Redesigning an antibody Fv against a bacterial HPr family phosphocarrier protein

The starting design is an antibody Fv whose heavy and light chains sit across helices and an adjoining strand of a bacterial HPr family phosphocarrier protein. All structures and binding outcomes here are predictions from modeled complexes, not measurements.

Target, possibly one domain of the protein: MRVGNLYEVEVTLQNSQGMHVRPAKLFVELAIKFSSHVDVVFKDLSANGKSIMGLLGLLAYKGCTLKIRATGDDAQEAVTALAKLVNSGFNEE

Starting design: VH: QVQLVQSGAEVKKPGASVKVSCKASGYTFTSYGIHWVRQAPGQGLEWVGWIRNKYGYTFYAQKFRGRVTMTRDTSISTAYMELSRLRSDDTAVYYCARGARKGSSDDFDYWGRGTLVTVSS VL: QAVLTQPPSVSGAPGQRVTISCTGSSSNIDAFLFFHWYQQLPGTAPKLLIYGDNKRPSGVPDRFSGSKSGTSASLAITGLQAEDEADYYCQSFDLKLMGTVFGGGTQLTVL

In silico complex, binder last:
């Protein structure tokens, strides 16, 4: 459901070490290309999707479910691209 | 409106421990993190570590691992930093600061006034 | 040597423009990382001045501006005023040490 320019998707972490340094870097590098605000939610914790420290602080592991939430003019494009990155397992095992 | 009130100055001897408190008000404590930053006399800012207040997850700068412990009491919106095996070069003002965004942030928008910890023999 | 290198001091006359550089070591700092700037008046806690490379918090005058090129950042102050005399710190994230890092600080003197 969309409220204003808010979009969100659920994804499952596929890569063996979860949201460690390399996935967090790749996520941030993609997220900053969008003007929308990006949140990543794990359980009842949230992180700024443009903050490497925030993403590492989620302590998200392989198999956990994340919500990618974006608000702004390009929010749909943002969640689509970021979900694709997560679903690819950040191109690692 | 947002305030971070720190405990008072401390004087310690080498080998002792110190525990500094940081009481937050004016916002939902568990939605943000608290960073600790120190400043030795006449020196620059040095990041010590971070605690995520909701579950107490911590991240310590490599230099302080093994000597620092960060905790919080969510019932009184208070974060703590304890530094053990103190040395004279631990003499500094210790600041707590709030990460600027919910969930965590790289920038610190509100700071406590600092707690002077003096370590002398 | 340092991960973020700032000049130890800069000076300017009232009304002039000054810049403060913050040079990141490419082994520790990557271009996707944000730079933030803090002003510290004598005897006080630091205050957030610029965040996200170039954004100003509410209450910070537009004569303060930030920019980034690659792994280095710059703070510009135009229309220099006596009350701008302070220490200025840049901040980013150190990918090698996995933590927040500050520059060594720059003392701005208003002549």
């Amino acid at each position: 459901m969309r409220v204003g320019n808010l979009y969100e998707v659920e994804v499952t972490l596929q890569n063996s070490q979860g949201m460690h340094v390399r996935p967090a870097k790749l996520f941030v590098e993609l997220a900053i290309k969008f003007s929308s605000h990006v949140d990543v939610v794990f359980k009842d914790l949230s992180a700024n999707g443009k903050s490497i420290m925030g993403l590492l602080g989620l302590l998200a592991y392989k198999g956990c479910t994340l919500k990618i939430r974006a608000t702004g003019d390009d929010a749909q494009e943002a969640v689509t691209a970021l979900a694709k990155l997560v679903n690819s397992g950040f191109n690692e095992e | 409106q947002v305030q971070l009130v720190q405990s008072g100055a401390e004087v310690k001897k080498p080998g002792a421990s110190v525990k500094v408190s940081c009481k937050a008000s004016g916002y939902t404590f568990t939605s943000y993190g608290i960073h600790w930053v120190r400043q030795a006399p006449g020196q620059g800012l040095e990041w010590v570590g971070w605690i995520r207040n909701k579950y107490g997850y911590t991240f310590y700068a490599q230099k302080f691992r093994g000597r620092v412990t960060m905790t919080r009491d969510t019932s009184i919106s208070t974060a703590y930093m304890e530094l053990s095996r103190l040395r004279s070069d631990d003499t500094a003002v210790y600041y707590c600061a709030r990460g600027a965004r919910k969930g965590s942030s790289d920038d610190f928008d509100y700071w406590g006034r600092g707690t002077l910890v003096t370590v002398s023999s | 040597q340092a991960v973020l290198t700032q000049p130890p001091s800069v000076s300017g006359a009232p009304g002039q423009r000054v810049t403060i550089s913050c040079t990141g070591s490419s082994s520790n700092i990557d271009a996707f990382l944000f730079f933030h700037w803090y002003q510290q008046l004598p005897g006080t806690a630091p205050k957030l001045l610029i965040y996200g490379d170039n954004k100003r918090p509410s209450g910070v005058p537009d004569r303060f501006s930030g920019s980034k090129s690659g792994t280095s950042a710059s703070l510009a102050i135009t229309g220099l005023q006596a009350e701008d005399e302070a220490d200025y710190y840049c901040q980013s994230f150190d990918l090698k040490l996995m933590g927040t890092v500050f520059g060594g600080g720059t003392q701005l003197t208003v002549l």

Numbering runs sequentially along each chain. Target M53 lies against heavy H35, W47 and W50 and light F93. The heavy CDR-H2 loop covers target D44, L45, S46 and L59, while heavy D106 in CDR-H3 hydrogen-bonds to target S51. The light chain meets the target helix bearing V21, K25, V28 and E29.

1. Problem: Does light F32L strengthen or weaken the complex with the target? Solution: It is predicted to weaken it, and the starting design stays. Light F32, in CDR-L1, lies against target K25, V28, E29 and I52. A broad ring can cover both hydrophobic side chains and the carbon stems of charged ones, and the smaller leucine probably spans this patch less well. The variant cannot be placed reliably on the target, so its contacts are unknown.

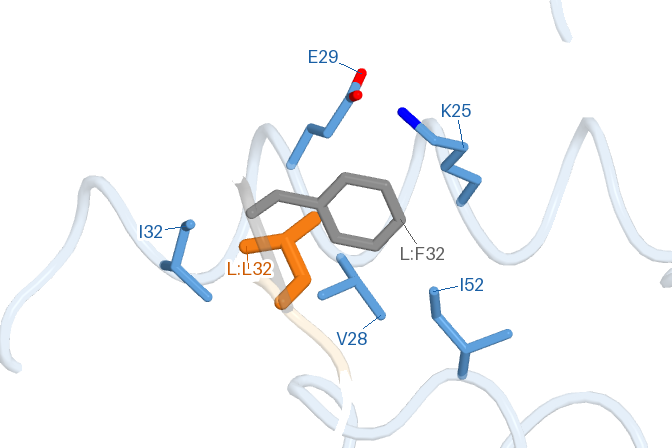
Light F32L beside target K25, V28, E29, I32 and I52, with the old side chain gray, the new one orange and target residues blue. These views use one predicted model apiece and draw its polar contacts as dashes; the text counts only contacts that most of the models share.

2. Problem: Imagine a binder that differs from the best design so far only by heavy K54Y. How would its affinity compare? Solution: Its predicted affinity is lower, and the replacement is dropped. Heavy K54, in CDR-H2, forms a salt bridge with target D44 and rests on target L45. Tyrosine removes the positive charge and adds a rigid ring, either of which may be costly in this pose. The modeling yields no dependable arrangement that could distinguish the two.

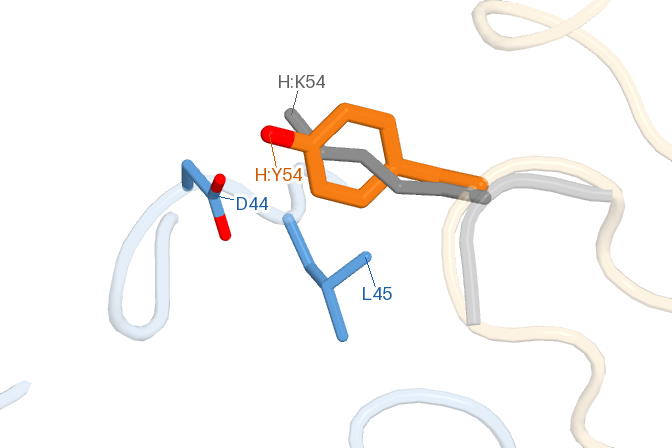
Heavy K54Y near target D44 and L45, with the variant laid onto the earlier design's pose.

3. Problem: Does heavy Y55F + heavy S104R weaken the interaction? Solution: Yes, the modeled interaction weakens, and neither replacement is kept. Heavy Y55 hydrogen-bonds to target D44 and lies against target D44 and L45, while heavy S104, in CDR-H3, only grazes target N48 and G54. Phenylalanine lacks tyrosine's hydroxyl, and arginine puts a long cation where a small serine was. Either could be responsible, and the variant's pose is uncertain.

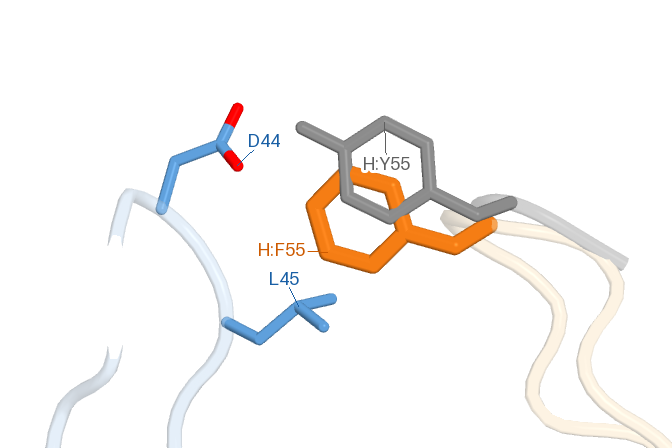
Heavy Y55F near target D44 and L45, with the variant superimposed on the earlier pose.

4. Problem: Would heavy W50T help or hurt the interaction? Solution: It is predicted to hurt, so tryptophan stays. Heavy W50, in CDR-H2, presses against target M53 and G57. Glycine has no side chain and leaves a stretch of helix that a flat indole can approach closely. Threonine is probably too short to cover it or to help enclose the methionine, although no trustworthy pose emerges to show this.

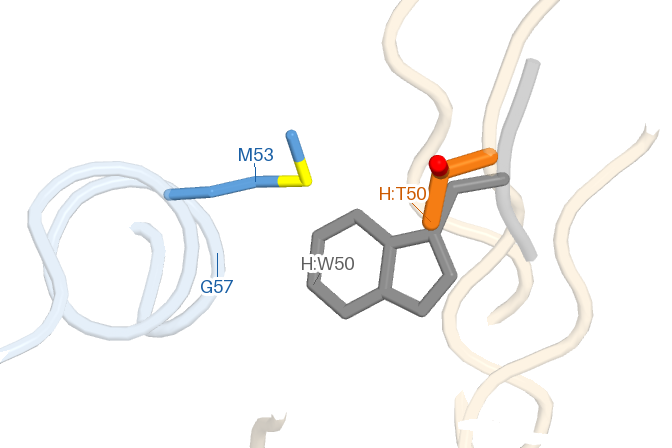
Heavy W50T beside target M53 and G57.

5. Problem: Does heavy K54G + heavy S105G compromise recognition of the target? Solution: Yes, predicted recognition suffers, and the pair is discarded. Glycine cannot reproduce heavy K54's salt bridge to target D44 or its side-chain contact with target L45. Heavy S105 only brushes target S51 and M53, but the glycines may also loosen CDR-H2 and CDR-H3. With both changed together and no settled pose, lost charge and added flexibility cannot be separated.

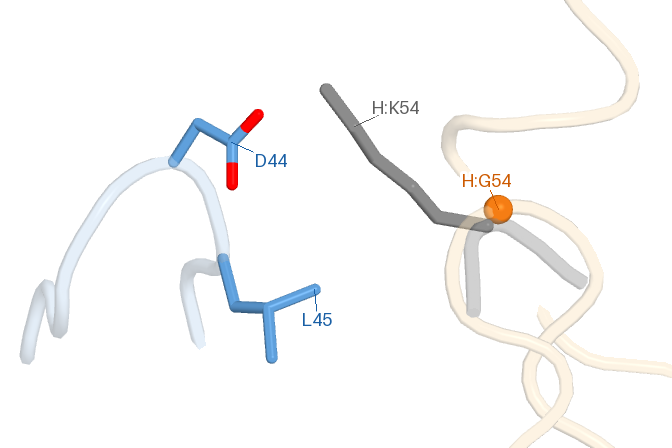
Heavy K54G near target D44 and L45, with the variant laid onto the earlier pose.

6. Problem: Does heavy R52L + heavy S104N strengthen or weaken the complex? Solution: It weakens the computed complex, leaving the starting design in place. Heavy R52, in CDR-H2, rests on target L45 and hydrogen-bonds to the backbone of target S46, a bond that leucine's side chain cannot make. Asparagine adds bulk at heavy position 104, near target N48 and G54. The missing bond is a plausible cause, but neither replacement is tested alone and the variant's placement is unreliable.

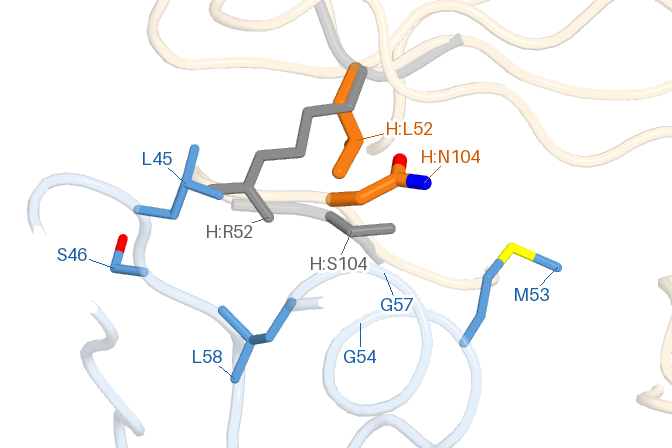
Heavy R52L + heavy S104N with target L45, S46, M53, G54, G57 and L58, the variant superimposed on the earlier pose.

7. Problem: Imagine changing the best design so far only by heavy Y57M. How would affinity compare? Solution: Predicted affinity is roughly unchanged, and tyrosine is retained. Heavy Y57, in CDR-H2, touches target L45 and L59, whereas methionine keeps only target L59. Elsewhere, heavy D106 gains packing against target S51. A flexible hydrophobic side chain seems an adequate substitute here, perhaps with the added contact offsetting the lost one.

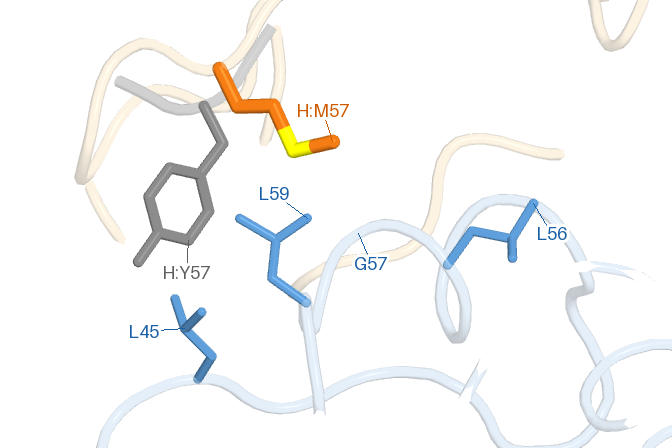
Heavy Y57M among target L45, L56, G57 and L59.

8. Problem: Does heavy Y55H + heavy S105E weaken the interaction? Solution: No, the interaction is predicted to tighten, and this becomes the best design so far. The binder shifts on the target. Heavy H55 lies against target L59, giving up tyrosine's hydrogen bond to target D44 and its packing on target D44 and L45. Heavy E105 skims target N48 and S51, where serine skimmed target S51 and M53. Heavy Y57 gains target L56, but heavy W50 leaves target G57, and the salt bridges from heavy K54 to target D44 and from light D30 to target K25 disappear. These contacts do not readily explain the gain, and neither replacement can be credited alone. The new pose apparently does without those salt bridges.

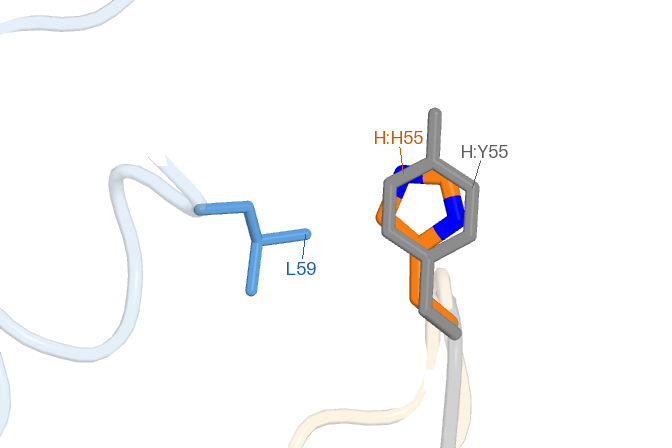
Heavy Y55H beside target L59, with the old binder laid onto the new pose.

9. Problem: Would heavy Y57A help or hurt the interaction? Solution: It hurts in the prediction and is not kept in this round. In the shifted pose, heavy Y57 covers target L56 and L59, while alanine reaches only target L59. The likely cost is reduced cover for these leucines, with no new contact to compensate.

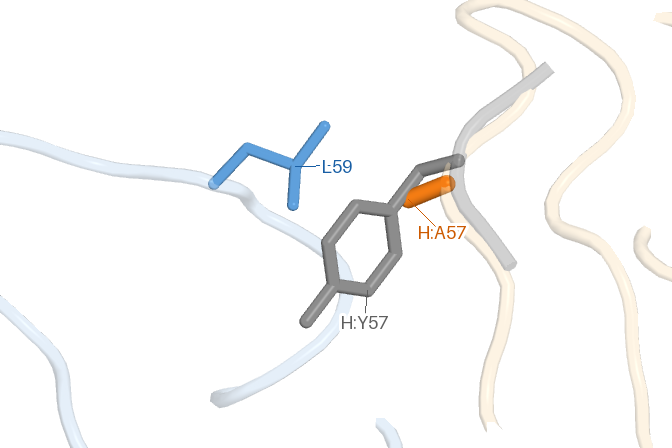
Heavy Y57A beside target L59, with the old binder superimposed on the new pose.

10. Problem: Does light A31V compromise recognition? Solution: No, predicted recognition improves, and valine is carried forward. Light A31, in CDR-L1, has no consistent contact with the target, whereas valine just reaches target I32. A little more hydrophobic surface beside an isoleucine may help, as may a steadier loop, but so faint a contact is an incomplete explanation.

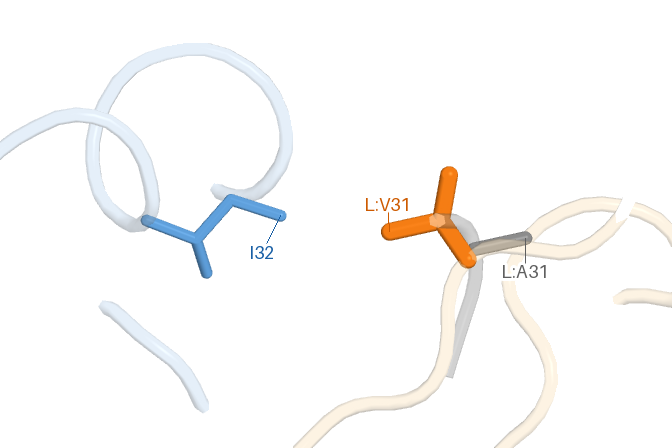
Light A31V beside target I32.

11. Problem: Does heavy K54A + heavy Y57A + heavy D109A + light L95F strengthen or weaken the complex? Solution: It is predicted to strengthen it, and all four replacements enter the best design so far. In CDR-L3, light L95 contacts target V28 and I52, while phenylalanine contacts target V21, K25 and I52. Heavy K54 has no steady partner by now, so alanine, which brushes target L45, sacrifices no salt bridge. Heavy Y57A again gives up target L56 and keeps target L59. Heavy position 109, in CDR-H3, has no lasting target contact in either form. The pose moves: heavy G103 forms a backbone-to-backbone hydrogen bond with target N48, heavy S104 also bonds to that residue, and heavy W50 regains target G57. Meanwhile, light F34 loses target K50, and light M98 loses target K25 and I52. Since heavy Y57A alone was unfavorable, the other changes or the new pose presumably compensate for it, but no single replacement can claim the gain.

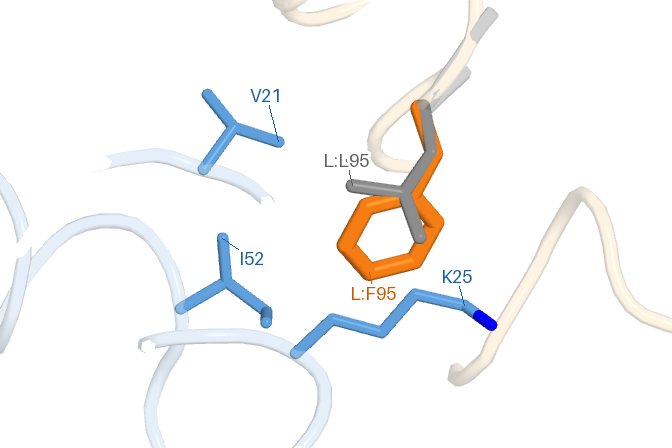
Light L95F with target V21, K25 and I52, the old binder laid onto the new pose.

12. Problem: Imagine a version of the best design so far carrying heavy F59V + heavy D106K. How would its affinity compare? Solution: Its predicted affinity is far lower, and both replacements are rejected. Heavy D106 hydrogen-bonds to target S51 and the backbone of target I52 and M53, and it nestles against target S51 and M53. A carboxylate suits the exposed backbone NH groups at the start of a helix, and lysine cannot accept such bonds. Heavy F59, in CDR-H2, only grazes target L56 and L59, so the charge reversal is the likelier cause. It is not isolated, however, and the variant has no reliable pose.

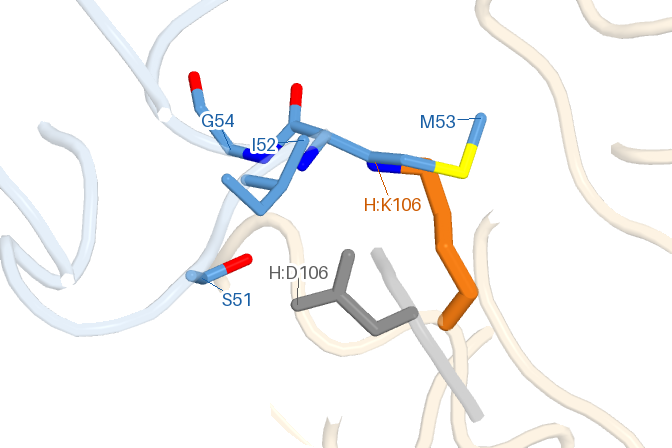
Heavy D106K near target S51, I52, M53 and G54, with the variant laid onto the earlier pose.

13. Problem: Does heavy R52S + light D30G weaken the interaction? Solution: Yes, the computed interaction is much weaker, and the pair is dropped. At this stage heavy R52 only lightly touches target L45, S46 and G57, as light D30 does target K25. Neither new residue holds a contact. Heavy F59 gains target L56, while heavy D106 loses its packing on target M53. Such modest changes do not explain so large a drop. The original residues may support loop shape or contribute longer-range electrostatic attraction.

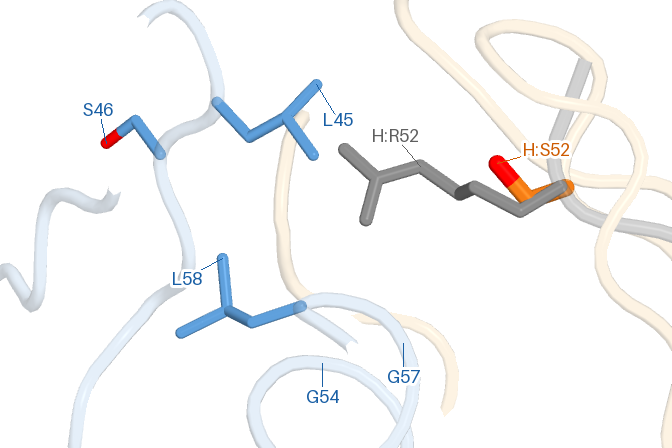
Heavy R52S with target L45, S46, G54, G57 and L58.

14. Problem: Would heavy S104D + light F95L help or hurt the interaction? Solution: It is predicted to help, and both replacements are kept. Heavy D104 preserves serine's hydrogen bond to target N48 and adds packing against it, plausibly because a carboxylate pairs well with asparagine's amide. Light position 95 returns to leucine, keeping target K25 but releasing target V21 and I52, and light F32 gains contact with target E29. The phenylalanine at light position 95 is evidently dispensable here, though the effects of the two replacements remain entangled.

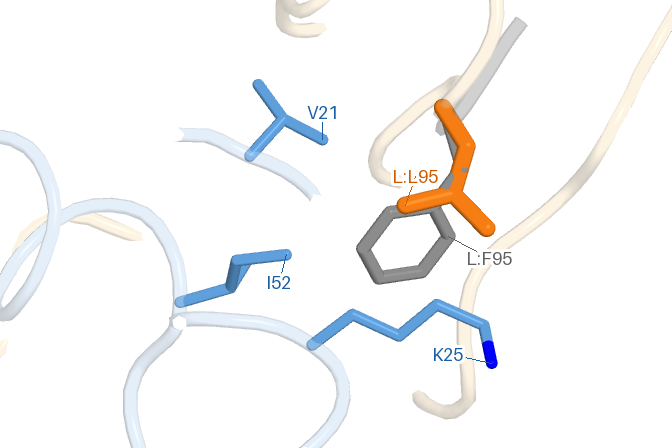
Light F95L beside target V21, K25 and I52.

15. Problem: Does heavy H35F compromise recognition? Solution: Yes, predicted recognition is severely compromised, and histidine stays. Heavy H35, in CDR-H1, lies against target M53, whereas phenylalanine makes no stable target contact. The effect spreads to CDR-H3: heavy E105 loses its backbone hydrogen bond to target S51, and heavy D106 loses its bonds to the backbone of target I52 and M53. Histidine's smaller, polar ring may therefore both line the methionine's pocket and help position the neighboring loop.

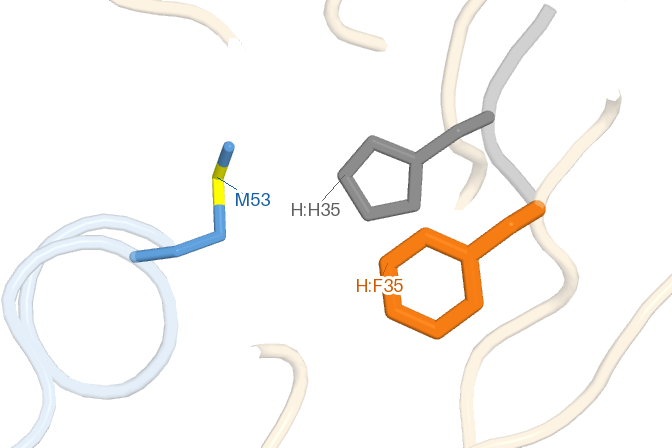
Heavy H35F beside target M53.

The best design overall comes from round 14. It carries heavy K54A + Y55H + Y57A + S104D + S105E + D109A and light A31V. It is predicted to bind far better than the starting design, and its interface is modeled with confidence.

Final design: VH: QVQLVQSGAEVKKPGASVKVSCKASGYTFTSYGIHWVRQAPGQGLEWVGWIRNAHGATFYAQKFRGRVTMTRDTSISTAYMELSRLRSDDTAVYYCARGARKGDEDDFAYWGRGTLVTVSS VL: QAVLTQPPSVSGAPGQRVTISCTGSSSNIDVFLFFHWYQQLPGTAPKLLIYGDNKRPSGVPDRFSGSKSGTSASLAITGLQAEDEADYYCQSFDLKLMGTVFGGGTQLTVL

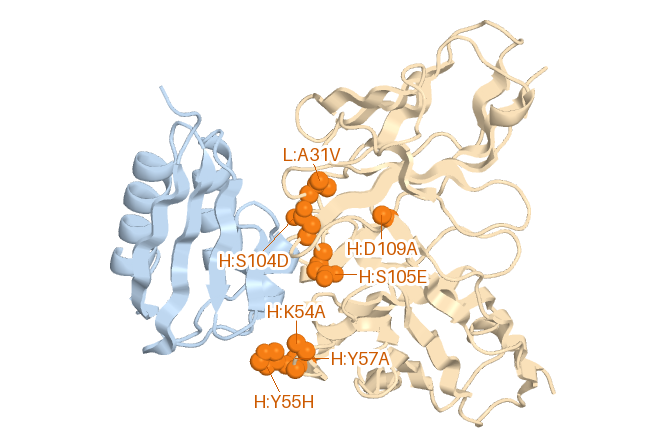
The whole final complex, with the target pale blue, the binder pale orange and side chains that differ from the start shown as orange spheres.

The predictions favor a binder that surrounds target M53 with rings, here heavy H35, W47 and W50 and light F93, and offers an aspartate at heavy position 106 to target S51 and the helix backbone beyond it. Alongside, heavy G103 and D104 hydrogen-bond to target N48, and the backbone of heavy E105 bonds to target S51. Acidic residues at heavy positions 104 and 105 are favored, although each was tried only in combination.

On the light chain, the predictions favor an aromatic F32 across target K25, V28, E29 and I52, and valine over alanine at position 31. Light L33, L95 and M98 supply nonpolar contacts to target I32, K25 and V21, respectively. Heavy positions 54, 55 and 57 depend more on the pose: the final design has no salt bridge to target D44, with heavy H55 against target L45 and heavy A57 and F59 against target L59.

The predictions disfavor shrinking heavy W50 or light F32, putting phenylalanine at heavy position 35, and trimming heavy Y57 to alanine on its own. On the evidence of paired replacements, they also disfavor reversing the charge of heavy D106 and stripping away heavy R52 and light D30, even when their contacts look slight.